# A nanobody against mycobacterial prephenate dehydratase

The nanobody covers a mostly nonpolar surface, dotted with polar and charged groups, on the prephenate dehydratase domain of a Mycobacterium species. Its CDR3 loop reaches in among helices and strands, CDR2 and part of the framework lie across a neighboring helix and strand, and CDR1 meets a target loop.

Target sequence: RIAYLGPQGTFTESALLQMISGAMVPGGDADDTAVTPVPTDSTPAGLEAVRSGAADYACVPIENSIEGSVLPTLDSLAVGAPLQIFAELTLAVSFSIVVRPDHDGDVGTVAAFPVAAAQVRRWLAEHLPAAQLVPAHSNAAAAADVAGGRADAGISTALAAERYGLRSLAAGVVDEPNARTRFVLVGR

Starting nanobody: EVQLVESGGGLVQPGRSLTLSCAASGFSISRYVMGWYRQAPGKQRELVAAIDGDFTMYADSVKGRFTISRDNAKNSIYLQMNSLRPEDTALYYCAAEYDVDGDAYWGQGTQVTVSS

Here is the predicted structure of the unmutated complex.
Amino acid sequence: RIAYLGPQGTFTESALLQMISGAMVPGGDADDTAVTPVPTDSTPAGLEAVRSGAADYACVPIENSIEGSVLPTLDSLAVGAPLQIFAELTLAVSFSIVVRPDHDGDVGTVAAFPVAAAQVRRWLAEHLPAAQLVPAHSNAAAAADVAGGRADAGISTALAAERYGLRSLAAGVVDEPNARTRFVLVGR
Amino acid sequence: EVQLVESGGGLVQPGRSLTLSCAASGFSISRYVMGWYRQAPGKQRELVAAIDGDFTMYADSVKGRFTISRDNAKNSIYLQMNSLRPEDTALYYCAAEYDVDGDAYWGQGTQVTVSS
């Protein structure tokens, strides 16, 4: 069982899935029979799940290129029972601008979580200058809002777009092309 | 140690104004998307406003009435709340979003109550 920051459709889940597909998760059999991703509400909750034995590993962000070290991860690793890093993976951070597959016409509203909207602000100004931002509770929730008809478009992840059956109006969108986050797989 | 401390809440009459403050310590707010969120009893916590450099974002329910601002020298953000309504009654939280997936540091909150 591997804990990660949820909900499903996040960059953290994408990193975990890539670690799984790359055979980076220790302790599986040769073809890895049972890796079960478990979403958690926060990075500290994921690390506590490992310490308590509720999860075998946690996939958490440890560094990103914009803000540097992820202090809650470092703080959580520094206190409590010792944990080890078993793997790492760096993802380029970019967003998908998603719409329902049958969407036709203009985009009047864009659902977005504040971090996502901030990181694509120039793209929005250039390509969707008349659209209004509508807050979403997460990157994954922005996709759910589009699927549910609460917004015309959303700023989300490719994983969330696939999960909700959405079409990408644009992929790989980010104002800072070198944006990256480093994730680590942590265990006992 | 990272801390976010909100202040400025209170009881006010409809139509009046309040200014909320959030002082940060242990990190520089200039490196984060900072936000004000609120939670009324029995409701889900919702974004009120967010700020990152010149970028701002507001909930539709507060556009034109509330203004978020920041002062990097004081390592603080503010929320100017004008034309307050009973629906604005909530516990208001300051947040520093440290993760691309939206995990954040949170303050303890300051209560705003708008009533006659």
């Amino acid at each position: 069982r591997i804990a990660y920051l949820g909900p499903q459709g996040t960059f953290t889940e994408s990193a975990l899935l890539q670690m799984i597909s790359g055979a980076m998760v220790p302790g599986g059999d040769a073809d890895d029979t049972a890796v079960t991703p478990v979403p958690t509400d926060s990075t500290p909750a994921g690390l506590e799940a490992v310490r308590s034995g509720a999860a075998d590993y946690a996939c958490v962000p440890i560094e990103n290129s914009i803000e540097g070290s992820v202090l809650p991860t470092l703080d959580s690793l520094a206190v409590g029972a010792p944990l080890q890093i078993f793997a790492e993976l760096t993802l380029a951070v970019s967003f998908s601008i998603v719409v329902r597959p049958d969407h036709d016409g203009d985009v009047g509203t864009v659902a977005a979580f504040p971090v996502a909207a901030a990181q694509v602000r120039r793209w929005l100004a250039e390509h969707l200058p008349a659209a209004q931002l509508v807050p979403a509770h997460s990157n994954a929730a922005a996709a759910a809002d589009v699927a549910g008809g609460r917004a015309d478009a959303g700023i989300s992840t490719a994983l969330a777009a696939e999960r909700y059956g959405l079409r990408s109006l644009a992929a790989g969108v980010v104002d800072e092309p070198n944006a990256r986050t480093r994730f680590v797989l942590v265990g006992r | 140690e990272v801390q976010l401390v909100e202040s400025g809440g209170g009881l006010v009459q409809p139509g009046r104004s309040l200014t909320l403050s959030c002082a940060a310590s242990g990190f520089s707010i200039s490196r984060y998307v900072m936000g004000w969120y609120r939670q009324a009893p029995g409701k889900q916590r919702e974004l009120v406003a967010a700020i990152d450099g010149d970028f701002t974002m507001y909930a539709d329910s507060v556009k034109g009435r509330f203004t978020i601002s920041r002062d990097n020298a004081k390592n603080s953000i503010y929320l100017q709340m004008n034309s307050l309504r009973p629906e604005d009654t909530a516990l208001y939280y300051c947040a520093a979003e440290y993760d691309v997936d939206g995990d954040a540091y949170w303050g303890q909150g300051t209560q705003v109550t708008v009533s006659s």

All structures and binding outcomes here are computed predictions, not measurements. Residues are numbered sequentially along each chain, without an antibody numbering scheme. Substitutions are always in the binder, and each variant is built on and compared with the baseline, the best design so far.

## CDR3 and its flanking contacts

R31Y/M57I/D101Q is predicted to bind far more weakly than the starting design. In the baseline, binder D101 hydrogen-bonds to target T12 and the backbone of F11 and T12, binder R31 bonds to the backbone of target E67, and binder M57 rests on target A112, P114 and P135. The variant cannot be placed reliably, so its contacts are unknown. Losing a carboxylate suited to backbone amides is a plausible cause, but the substitutions are not separated.

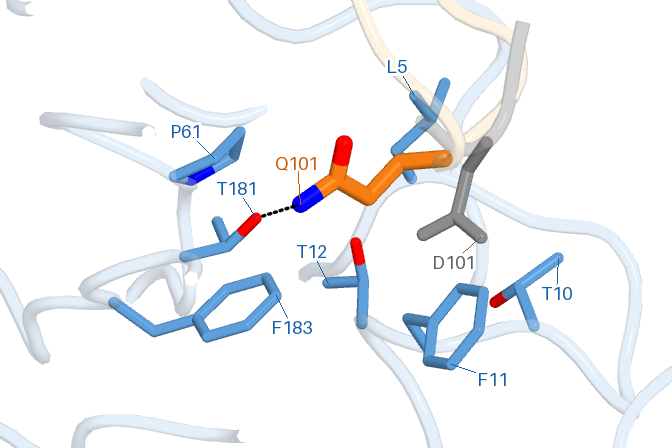
D101Q, with the old side chain in gray, the new one in orange, and target residues including T10, F11 and T12 in blue. The close-ups each come from a single predicted structure, whose polar contacts are dashed; the discussion ignores those that don't recur across predictions.

With M57V/Y98F/D99Y, predicted binding is reduced. Binder V57 trades target A112 for L133, and binder F98 adds target L71. Where D99 makes little contact, Y99 reaches target L5, P61 and F183 and hydrogen-bonds to T12. Binder D101 meanwhile loses its bond to that threonine's backbone, suggesting that the tyrosine competes for an occupied site.

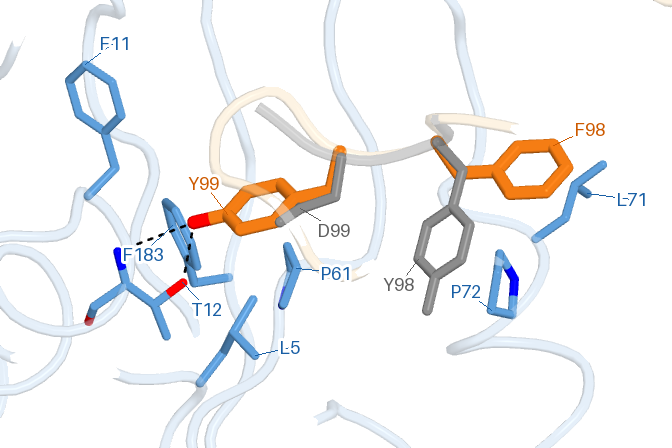
D99Y and Y98F near target L5, T12, P61, L71 and P72.

D99F/Y105I leaves predicted binding essentially unchanged and is not kept. Binder F99 settles against target L5, P61, T181 and F183, while I105 retains the contact with target P72. There appears to be room for a ring at position 99, although losses elsewhere, including the bond from binder R31 to target E67, may offset the added packing.

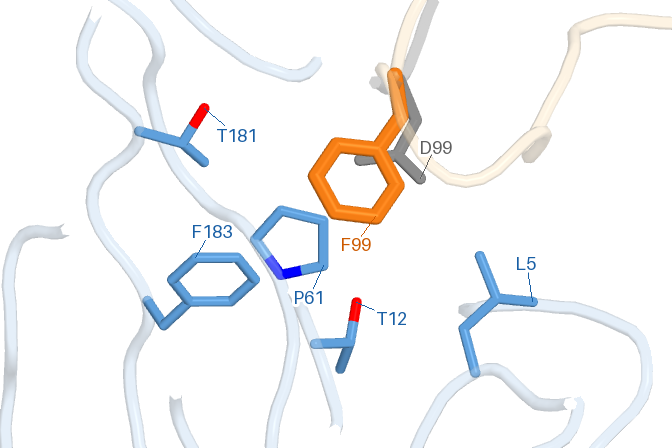
D99F among target L5, P61, T181 and F183.

For F55V/Y98H/D103N, predicted affinity is about the same, and the baseline stands. Binder F55 covers target A117, A118, R121 and L133, whereas valine reaches only R121. Binder H98 exchanges target V70 for L71 and gains a backbone hydrogen bond with N64, and binder N103 still bonds to target T43, though no longer to its backbone. Gains and losses may cancel.

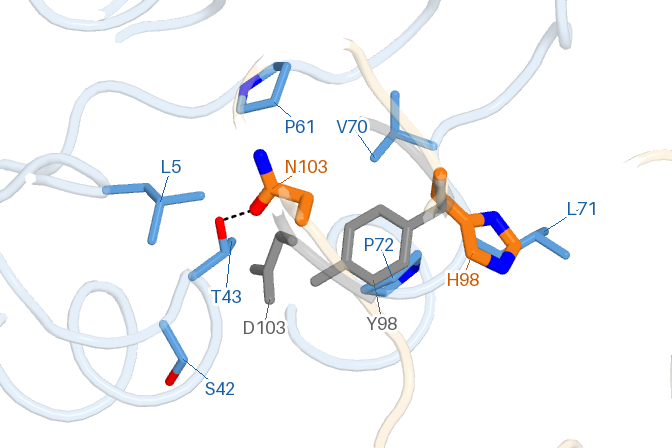
Y98H and D103N with target L5, T43, V70, L71 and P72.

R31S/Y58I/Y98K sharply lowers predicted affinity. Binder S31 loses the arginine's hydrogen bond to target E67, and position 58 remains at the margin. Binder K98 leaves target V70 and P72 for E67. Taking an aromatic ring off that nonpolar patch probably contributes, though the other substitutions may share responsibility.

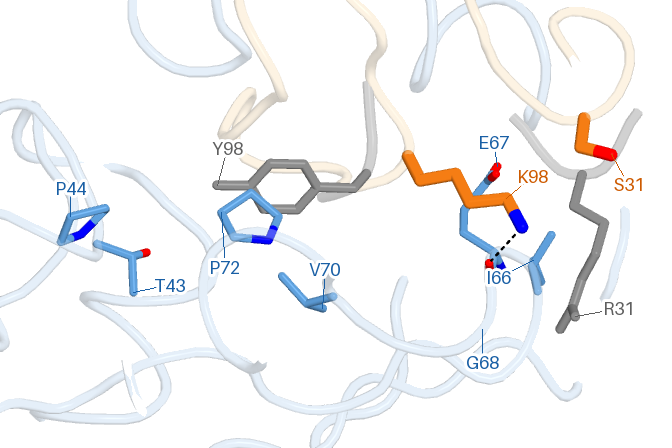
Y98K and R31S beside target E67, V70 and P72.

## Around the target helix from P114 to R121

E97F is predicted to bind more tightly and becomes the baseline. Both glutamate and phenylalanine lie against target F113 and V115, so the partners stay the same while the chemistry changes. Shielding a carboxylate from water is costly when nothing balances its charge. A phenyl ring likely avoids that cost and suits these hydrophobic neighbors.

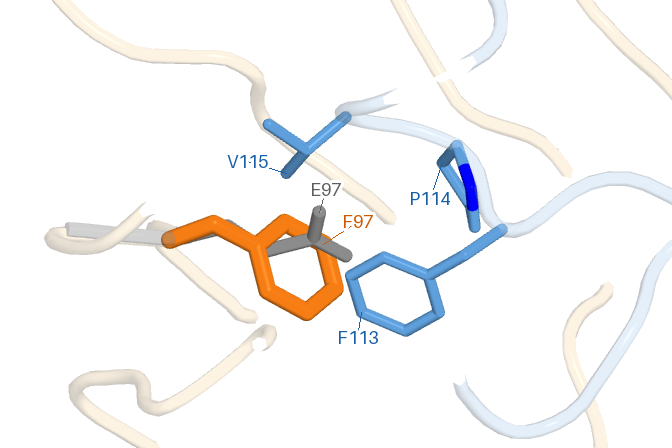
E97F against target F113, P114 and V115.

D52Y/Y98F/D99T slightly improves predicted binding, and all three substitutions carry forward. Binder Y52 lies on target A118 and R121, giving up the aspartate's salt bridge and backbone hydrogen bond to R121. Binder F98 shifts from target V70 to L71, and binder T99 touches V70 as well as P61. More nonpolar packing may narrowly outweigh the losses, which include some contacts of binder D103, but no single substitution can be credited.

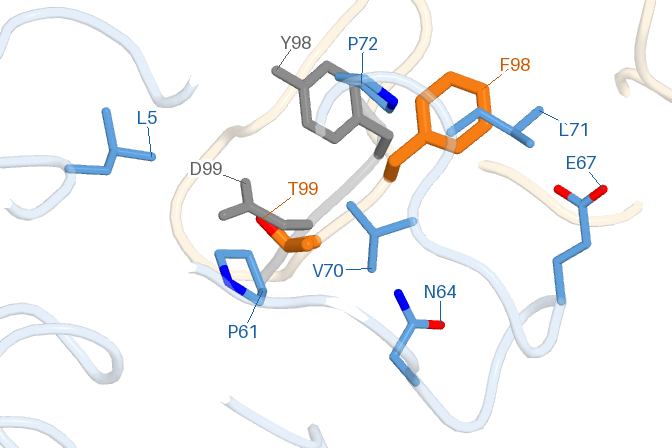
Y98F and D99T alongside target P61, V70, L71 and P72.

F55Y/T99M is computed to be unfavorable. Binder Y55 keeps the phenylalanine's partners, and M99 adds target T43. Nearby, however, binder V100 loses target V93 and V115, and binder D101 loses a hydrogen bond to target T12. The longer methionine may displace its CDR3 neighbors, though a cost from the new hydroxyl at position 55 is also possible.

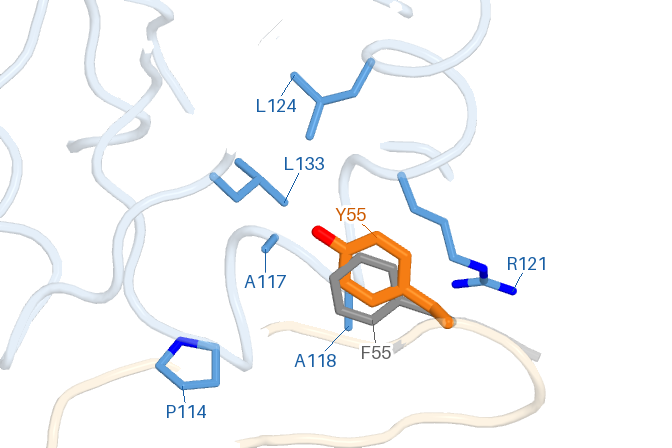
F55Y over target A117, A118, R121 and L133.

Y32N/D54G gives higher predicted affinity, and the pair joins the baseline. Binder Y32 leans on target E67, which N32 only grazes, and neither residue at position 54 holds a lasting contact. These local contacts do not explain the gain. Elsewhere, binder F27 and F98 pick up target L71 and V70 respectively, so the smaller residues may let the loops settle differently.

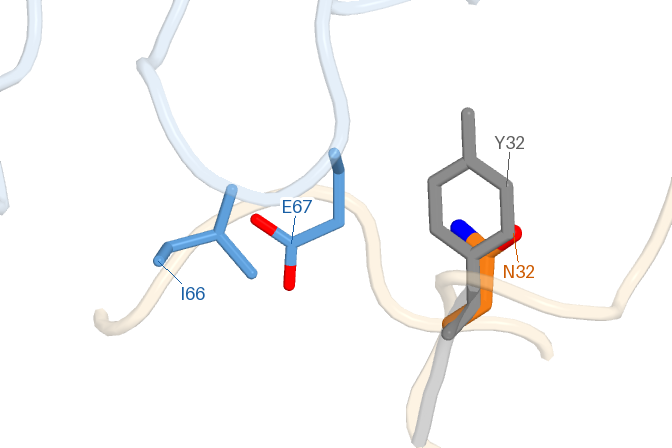
Y32N next to target I66 and E67.

With Y52E/Y58V, predicted binding is effectively unchanged, so the baseline stays. Binder E52 replaces the tyrosine's packing on target A118 and R121 with a salt bridge to R121, and V58 loses a marginal contact with target P135. Charge pairing and ring packing seem to be comparable ways of meeting this arginine.

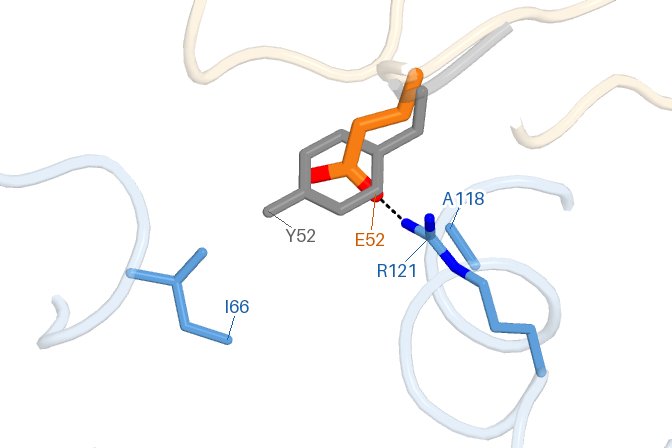
Y52E facing target A118 and R121.

N32R/Y52L/A104P greatly reduces predicted binding. Binder R32 gains a salt bridge to target E67, but L52 no longer reaches target R121, and P104 loses the alanine's faint contact with target P72. Proline restricts the backbone and could distort the base of CDR3. Binder F27, V33 and Q44 also lose contacts, suggesting a broader shift that cannot be traced to one substitution.

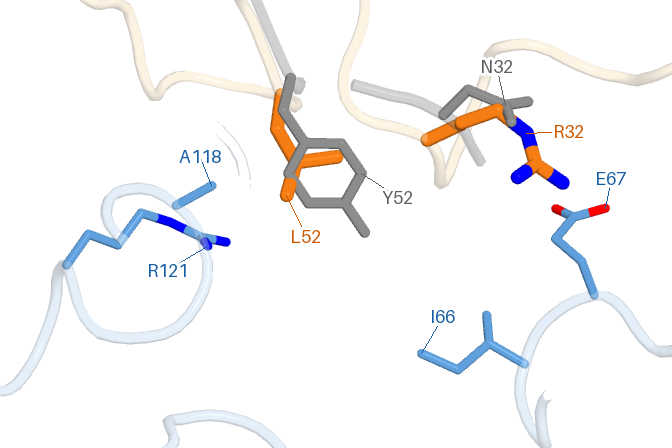
Y52L and N32R with target I66, E67, A118 and R121.

## The center of CDR3

F98H is predicted to bind more weakly. Histidine keeps the backbone hydrogen bond with target N64 and the packing on L71 and P72, but loses V70. The more polar ring probably suits this patch less well than phenylalanine. Its earlier, neutral appearance is a different comparison, made against tyrosine and alongside other substitutions.

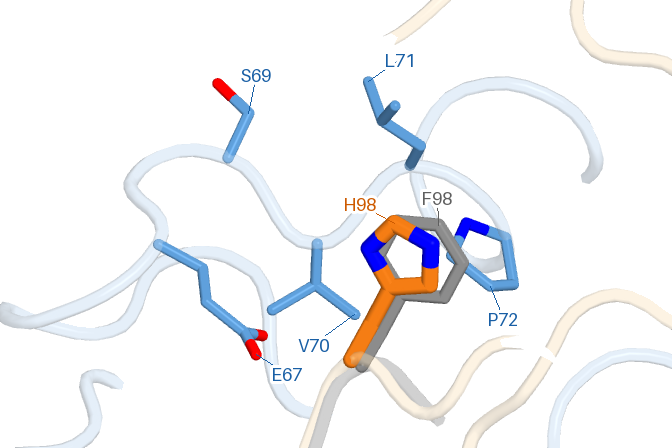
F98H at target V70, L71 and P72.

For A59I/V100K/D101H, predicted affinity is much lower. Binder V100 nestles among target F11, V93, F95 and V115 and makes a backbone hydrogen bond with N139. Lysine retains only V93 of these and turns toward I66 and Q119. Binder H101 bonds to target T181 in place of F11 and T12, while binder I59 gains packing on target P135. The CDR3 changes are the likelier causes, since they disturb both a hydrophobic pocket and a hydrogen-bond network.

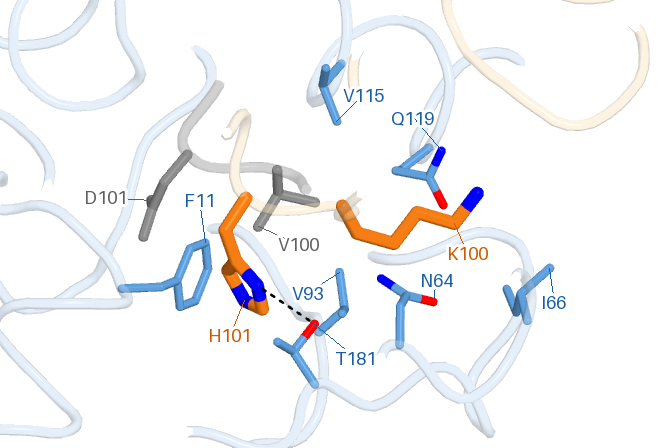
V100K and D101H amid target F11, I66, V93, Q119 and T181.

## CDR2, CDR1 and the base of CDR3

F55E reduces predicted binding. Glutamate forms a salt bridge with target R121 but gives up A117, A118 and L133. Valine loses those same contacts in a variant with unchanged predicted affinity, so lost packing may be only part of the explanation. Either the accompanying substitutions compensate there, or a charge beside this nonpolar patch carries its own cost.

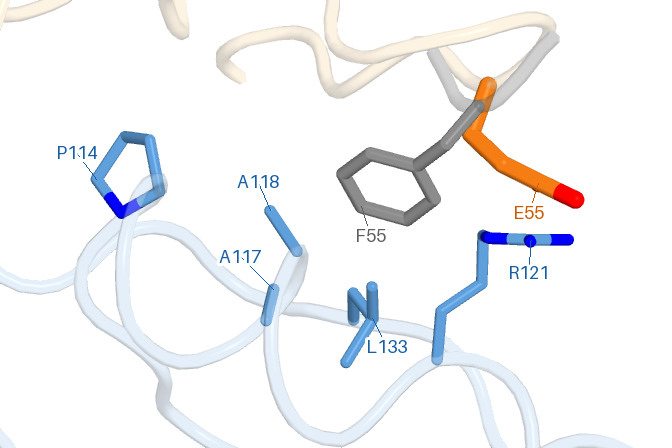
F55E near target A117, A118, R121 and L133.

N32Y/Y52D/F97E, which restores three starting residues, is computed to be unfavorable. Binder Y32 again rests on target E67, and D52 recovers its salt bridge and backbone hydrogen bond to target R121. Binder E97 touches target V115 but loses F113. The result agrees with the preference for phenylalanine at position 97, although the other reversions may contribute.

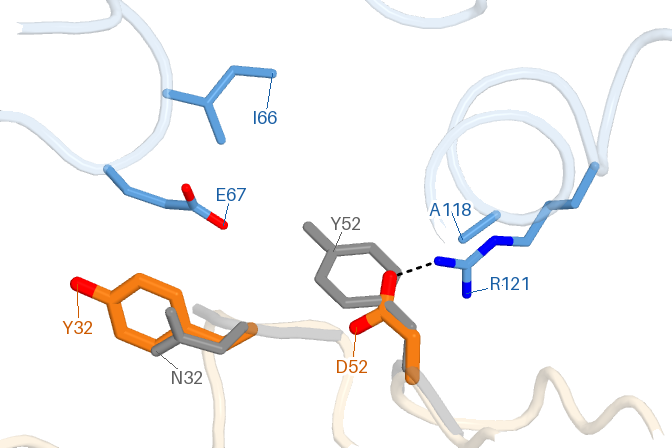
Y52D and N32Y beside target E67, A118 and R121.

With R31F, predicted affinity is slightly lower. Both side chains only brush target I66 and E67, so direct contacts say little. Binder F27 and F98 lose their respective contacts with target L71 and V70, which hints at a small indirect effect.

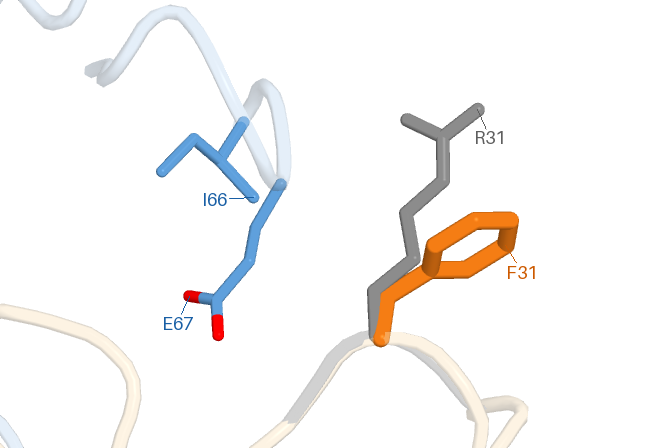
R31F alongside target I66 and E67.

F97D is predicted to bind more weakly. Aspartate keeps target V115 but does not reach F113. Both acidic residues have now been compared with phenylalanine through single substitutions, and both fare worse, supporting the inference that this site prefers a hydrophobic side chain to a carboxylate.

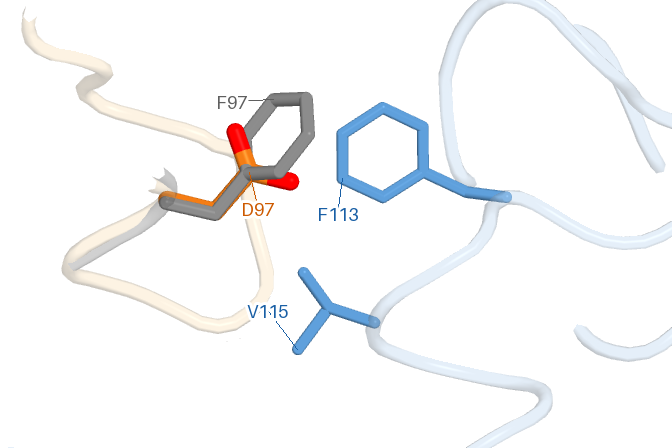
F97D with target F113 and V115.

## The whole interface

The best design is the baseline established by Y32N/D54G. In total it carries Y32N/D52Y/D54G/E97F/Y98F/D99T, and it is predicted to bind far more tightly than the starting nanobody, with a confidently modelled interface.

Final nanobody: EVQLVESGGGLVQPGRSLTLSCAASGFSISRNVMGWYRQAPGKQRELVAAIYGGFTMYADSVKGRFTISRDNAKNSIYLQMNSLRPEDTALYYCAAFFTVDGDAYWGQGTQVTVSS

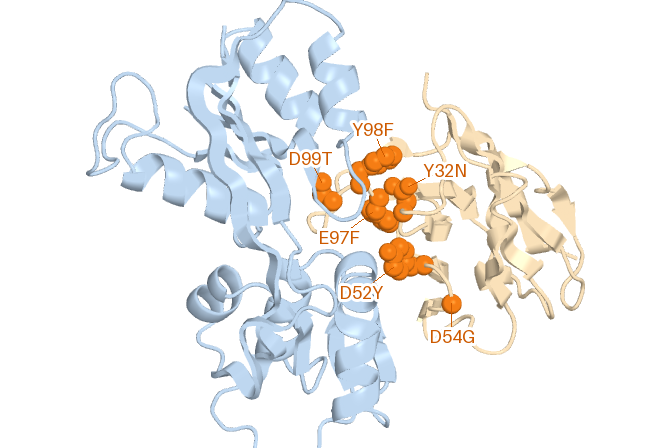
The final complex, with the target in pale blue, the binder in pale orange, and side chains that differ from the start as orange spheres.

The predictions favor a largely hydrophobic CDR3 with a polar anchor. The clearest evidence supports phenylalanine at binder position 97, against target F113 and V115, and at position 98, against target V70, L71 and P72. Binder V100 in its nonpolar pocket and D101 at the backbone of target F11 and T12 appear worth preserving, although they are changed only in combinations. Threonine serves at position 99, where variants with larger residues bring no predicted gain.

Outside CDR3, the predictions favor keeping binder F55 on the target helix and giving position 52 a side chain that engages target R121, such as tyrosine or glutamate. Binder N32 and G54 are favorable as a pair despite making little contact. The predictions disfavor acidic residues at positions 55 and 97 and histidine in place of F98. Less certainly, they also disfavor lysine at 98 or 100 and proline at 104. On this surface, a new salt bridge is no assurance of tighter predicted binding, especially when nonpolar packing is lost with it.